The target was a probable chorismate pyruvate-lyase from Methylophaga.

Target sequence: MKHWTNWLPARKPSLPYDLREWLTDSGSLTKRLQSVSEQAVNVELLHYDWHTALPEESLFLQQPLRRIQLEREVLLCDGDRPEIYARTIIPQSTYQVLPSRFDNLGTKPLGQMLFDEPTLSRSDIQVACLTSQHWLYQLATEWLDIRPDILWARRSCFYLKGNPVLVCEIFLPSEKWSHV

Starting binder sequence: MRRKSRRDIVDEAYEKVDRLRRMALEEFGVDLDEEEAAMLAASIPPGSDSYEEVADALEELLEELEAAA

All structures and effects described here were predicted by computation, and none has been measured in the laboratory.

## Step 1: I9Y and A38L

Binder Ile9, in helix 1, packed against target Trp135, Gln138 and Leu139, while Ala38, in helix 2, lay against target Leu59. Replacing them with tyrosine and leucine weakened predicted binding. Tyr9 kept the same partners and added a backbone hydrogen bond with Trp135, and Leu38 additionally reached target Trp4 and Pro55. These gains do not explain the result, although the extra bulk may have fitted poorly.

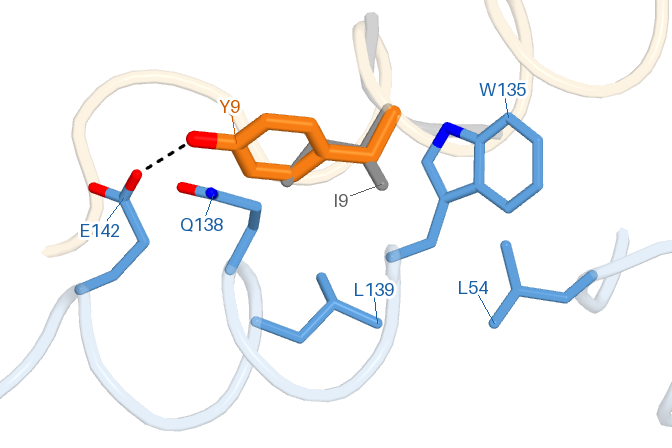
I9Y beside target Trp135, Gln138 and Leu139, with the old side chain in gray, the new one in orange and target residues in blue. In every panel, a dashed line is a polar contact in that particular model; the text counts only contacts that most of the models share.

## Step 2: R6I, E35D and A41P

In helix 1, binder Arg6 hydrogen-bonded to target His47 and formed a salt bridge with target Glu73. In helix 2, Glu35 touched target Leu65 and Ala41 touched target Trp4. With all three substituted, predicted binding was weaker. Ile6 replaced the polar bonds with packing, Asp35 lay against target Leu59, and Pro41 had no stable partner. Proline lacks the amide hydrogen that helical bonding uses and may have disturbed helix 2, though its effect was not isolated.

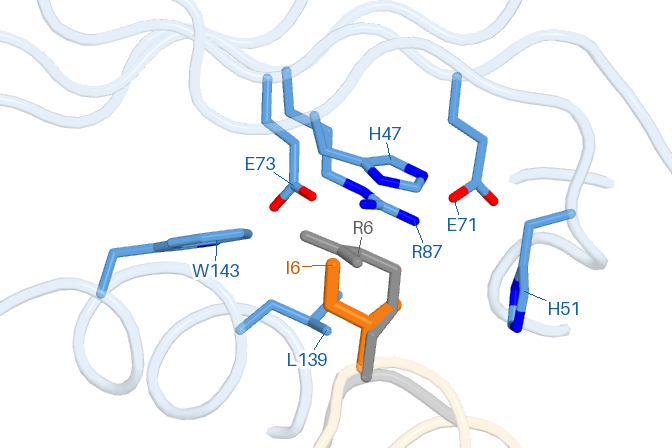
R6I near target His47, Glu73 and Leu139.

## Step 3: I9Q and Y14A

Binder Tyr14, in helix 1, packed against target Thr52, Pro55, Leu65 and Arg66 and hydrogen-bonded to the Arg66 backbone. It became alanine, while Ile9, beside target Trp135, Gln138 and Leu139, became glutamine. Predicted binding was far weaker, and the binder could not be placed reliably. Removing the aromatic ring while making position 9 polar probably undermined both packing sites.

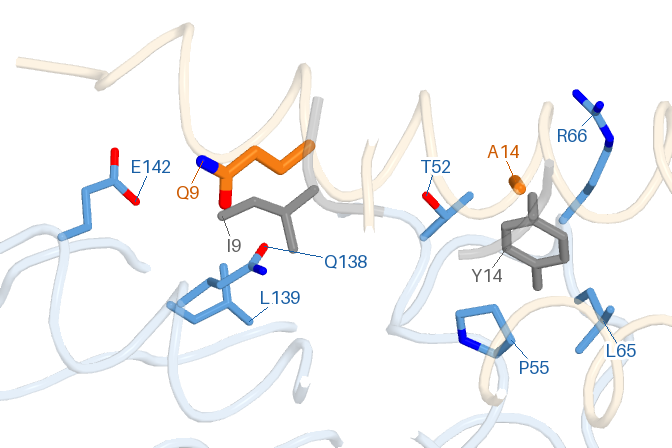
Y14A and I9Q with target Pro55, Leu65, Arg66, Gln138 and Leu139.

## Step 4: S5R and V17L

Binder Ser5, in the N-terminal loop, hydrogen-bonded to target Glu142, and Val17, in helix 1, packed against target Trp4 and Pro55. The two substitutions left predicted binding essentially unchanged, so neither was kept. Arg5 only grazed Glu142 despite their opposite charges, and Leu17 retained Trp4 but lost Pro55. Neither longer side chain appeared to improve the fit.

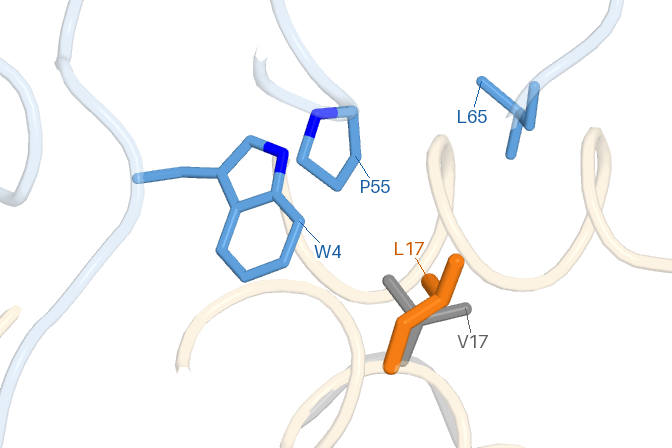
V17L beside target Trp4 and Pro55.

## Step 5: R6I, I9T and P46A

These substitutions replaced binder Arg6, bonded to target His47 and Glu73; Ile9, against target Trp135, Gln138 and Leu139; and the loop residue Pro46, against target His3. Predicted binding stayed about level, and the working design was retained. Ile6 packed against Leu139, and Ala46 scarcely reached His3. Thr9, branched like isoleucine, preserved the packing and added a hydrogen bond to Gln138. The Arg6 salt bridge therefore seemed dispensable, at least in this combination.

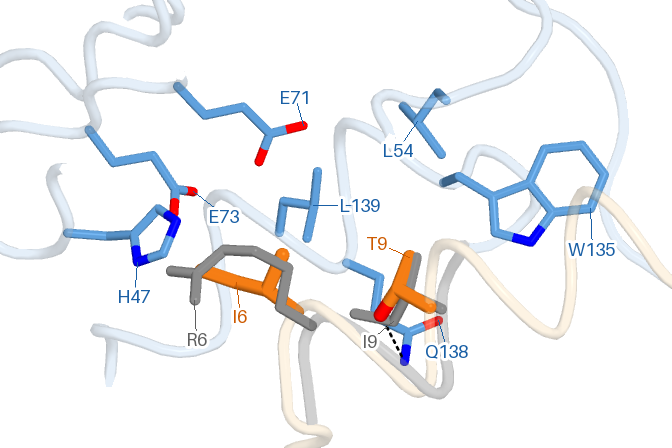
R6I and I9T near target His47, Glu73, Trp135, Gln138 and Leu139.

## Step 6: R2E and V10A

Binder Arg2, in the N-terminal loop, had no regular partner, whereas Val10, in helix 1, rested on target His51 through Leu54. Changing them to glutamate and alanine made little difference to predicted binding, and neither was adopted. Glu2 remained free and Ala10 only brushed the same stretch. Valine's packing may have contributed little, or a new salt bridge from binder Arg3 to target Glu73 may have compensated.

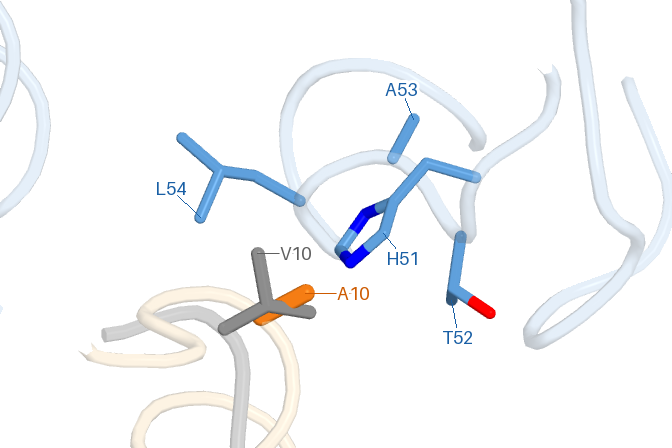
V10A facing target His51, Thr52, Ala53 and Leu54.

## Step 7: E35D and A38P

Both substitutions fell in helix 2, where binder Glu35 touched target Leu65 and Ala38 touched target Leu59. The variant was predicted to bind more weakly. Asp35 made only marginal contact with Leu59, and Pro38 lay against Leu65. Both residues favor helices less than those they replaced, so the helix may have sat less well on the target's leucines.

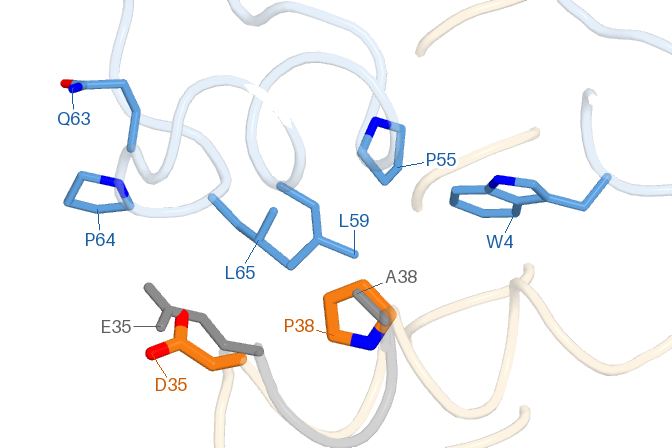
A38P and E35D beside target Leu59 and Leu65.

## Step 8: M1N, R6K and Y14K

Binder Met1, which grazed target Trp143, became asparagine. Lysine replaced both Arg6, the partner of target His47 and Glu73, and Tyr14, which lay among target Thr52, Pro55, Leu65 and Arg66. Predicted binding fell sharply, and no dependable binding arrangement emerged. As step 5 had tolerated the loss of Arg6, position 14 was the likelier cause: lysine lacks the ring and would bring positive charge toward Arg66.

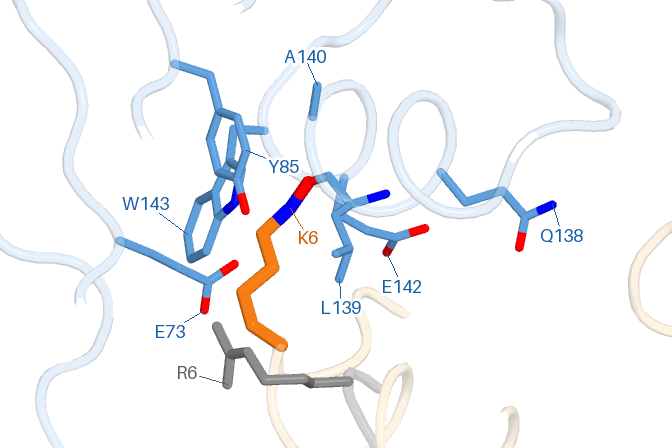
R6K with target Glu73, Leu139, Glu142 and Trp143.

## Step 9: R19D and E34K

Binder Arg19, in helix 1, lightly touched target Met1. Glu34, in helix 2, packed against target Leu65 and Arg66 and formed a salt bridge with the latter. Reversing both charges gave weaker predicted binding. Asp19 had no stable contact, and Lys34 only skimmed Leu65. Exchanging attraction to Arg66 for repulsion was a plausible cause.

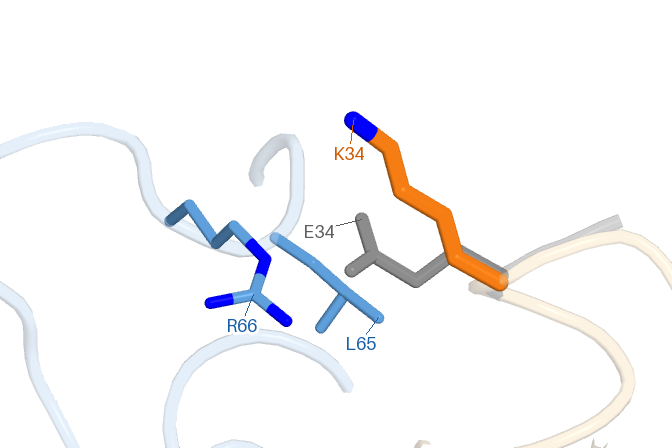
E34K beside target Leu65 and Arg66.

## Step 10: V10I and R19E

Binder Val10, against target His51 through Leu54, became isoleucine, and Arg19, at the edge of target Met1, became glutamate. Predicted binding was about the same, and the working design stood. Ile10 packed only against Thr52, and Glu19 made no lasting contact. Position 10 thus seemed tolerant of size, while the acceptance of an acid at 19 pointed toward E34K as the liability in step 9.

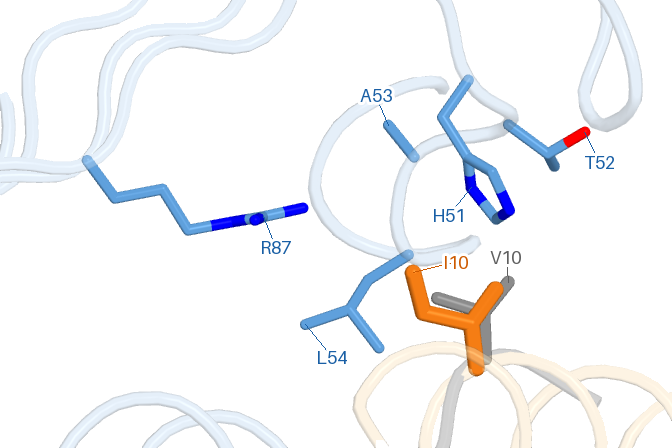
V10I facing target His51, Thr52, Ala53 and Leu54.

## Step 11: E12D and E34K

Binder Glu12, in helix 1, formed a salt bridge with target Lys2, as Glu34 did with target Arg66. Shortening the first and reversing the charge of the second made predicted binding much weaker. Both bridges disappeared, as did the packing of binder Tyr14 against target Thr52 and binder Ala38 against target Leu59. Aspartate was probably too short to reach Lys2, which may have compounded the charge mismatch at 34.

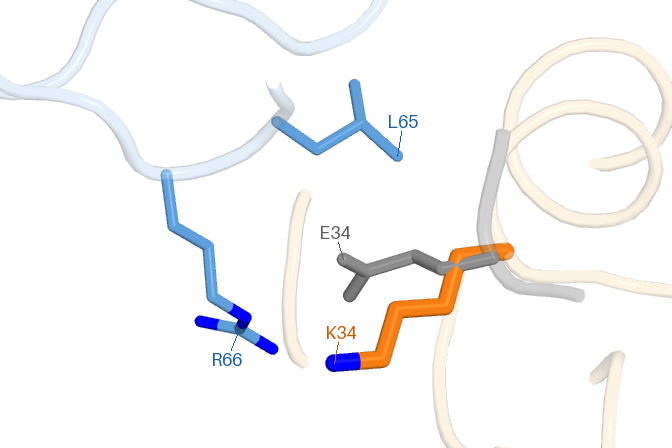
E34K next to target Leu65 and Arg66.

## Step 12: Y14M and A38T

Methionine replaced binder Tyr14, which contacted target Thr52, Pro55, Leu65 and Arg66, and threonine replaced Ala38, beside target Leu59. Predicted binding weakened. Met14 lost Thr52 and the backbone hydrogen bond but kept the other packing, perhaps explaining a milder decline than with alanine or lysine. Thr38 additionally reached target Trp4 and Pro55, as Leu38 had, again without evident benefit.

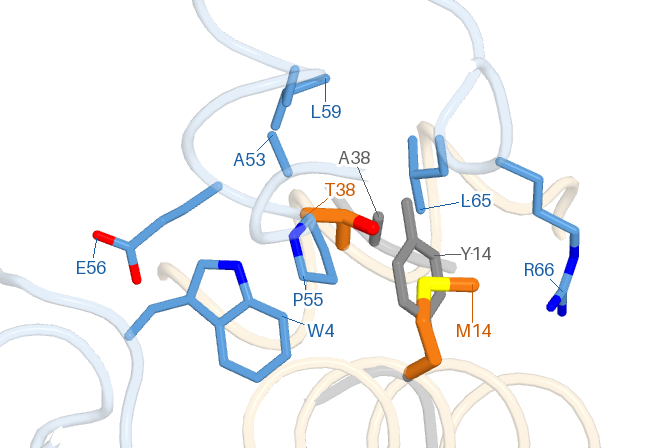
Y14M and A38T among target Trp4, Pro55, Leu59, Leu65 and Arg66.

## Step 13: K4R and P46A

Both substitutions lay in binder loops, where Lys4 had no consistent partner and Pro46 packed against target His3. Predicted binding was stronger, and this variant became the working design. The contacts offered no explanation, since Arg4 sat near the like-charged target Lys2 and Ala46 hardly touched His3. P46A had brought no net gain in step 5, but different substitutions accompanied it there.

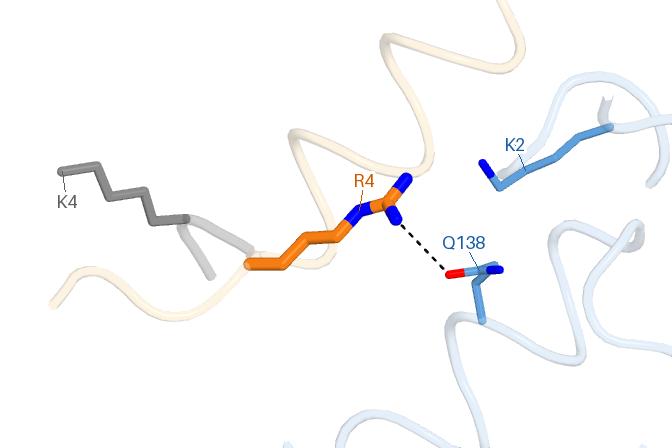
K4R near target Lys2 and Gln138, with the old binder superimposed on the new pose.

## Step 14: R7E, D33T and S50D

Binder Arg7, in helix 1, brushed target His51, while the loop residues Asp33 and Ser50 had no steady partners. The triple substitution strengthened predicted binding and was carried forward. The binder shifted, with Glu7 packing against His51 and Thr33 and Asp50 remaining free. Binder Met39 and Ser43 met target Trp4, and binder Pro45 met target Gln133. Target Lys2 lost both its salt bridge to binder Glu12 and its unfavorable proximity to binder Arg4. The gain may have come from this repositioning as a whole.

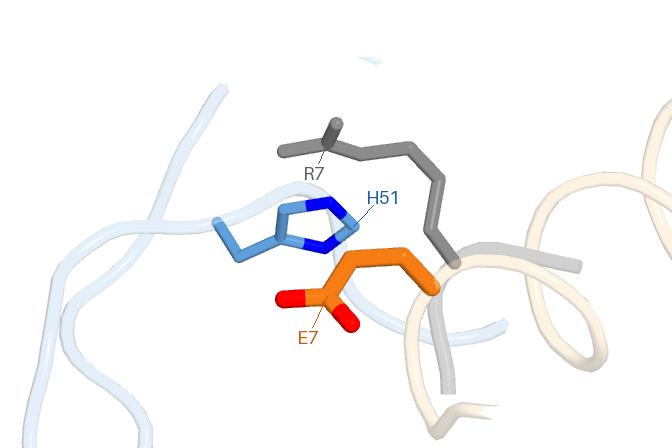
R7E beside target His51.

## Step 15: K16H and A42L

Binder Lys16, in helix 1, packed against target Trp135, and Ala42, in helix 2, just reached target Trp4. With histidine and leucine in their places, predicted binding was stronger, and both were kept. His16 stayed against Trp135, Leu42 packed against target Glu56, and binder Ala38 gained target Leu65, although binder Ile9 lost Trp135. A ring may suit the tryptophan, and leucine may fill space that alanine left open, but the two effects were not separated.

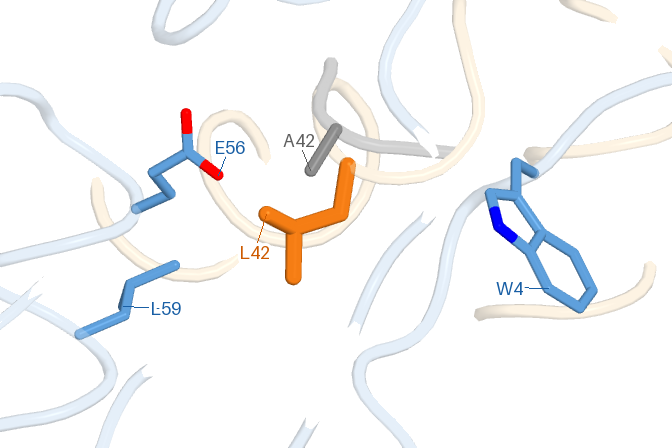
A42L near target Trp4, Glu56 and Leu59.

## The final design and what the target favors

The best design combined K4R, R7E, K16H, D33T, A42L, P46A and S50D. It was predicted to bind far more strongly than the starting design, with a confidently modelled interface.

Final binder sequence: MRRRSREDIVDEAYEHVDRLRRMALEEFGVDLTEEEAAMLALSIPAGSDDYEEVADALEELLEELEAAA

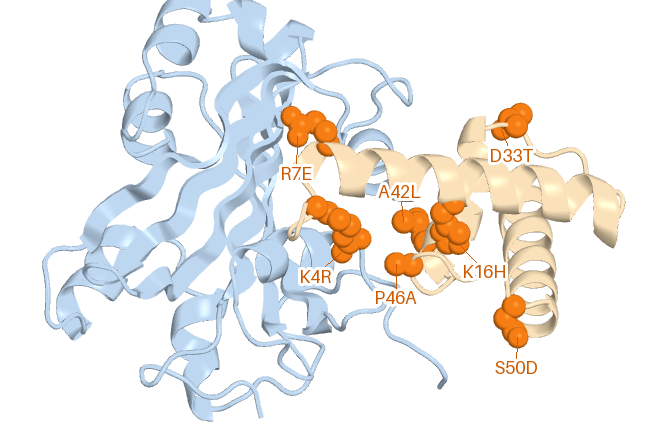
The final complex, with the target in pale blue, the binder in pale orange and side chains that differ from the start as orange spheres.

The predictions favored a binder anchored around target Pro55, Leu65 and Arg66, although every variant carried several substitutions and single-position preferences remain inferences. Binder position 14 called for tyrosine, which combined broad packing with a backbone hydrogen bond. Acidic Glu34 and Asp18 complemented target Arg66. Along helix 2, Glu35 and a small Ala38 suited target Leu59 and Leu65, with Leu42 against target Glu56.

On the neighboring target helix, Gln138 and Leu139 accepted a branched residue, isoleucine or threonine, at binder position 9. Target Trp135 was covered by binder Glu12, Ala13, His16 and Ala46. In the final model, binder Arg3, Arg4 and Arg6 paired with target Asp145, Glu142 and Glu73, respectively, although Arg6 appeared replaceable, and position 10 tolerated alanine, valine or isoleucine.

The predictions argued against replacing binder Tyr14, putting a positive charge at 34, enlarging Ala38 or introducing proline into helix 2. Tyrosine or glutamine at 9 and aspartate at 12 or 35 also appeared only in variants with weaker predicted binding.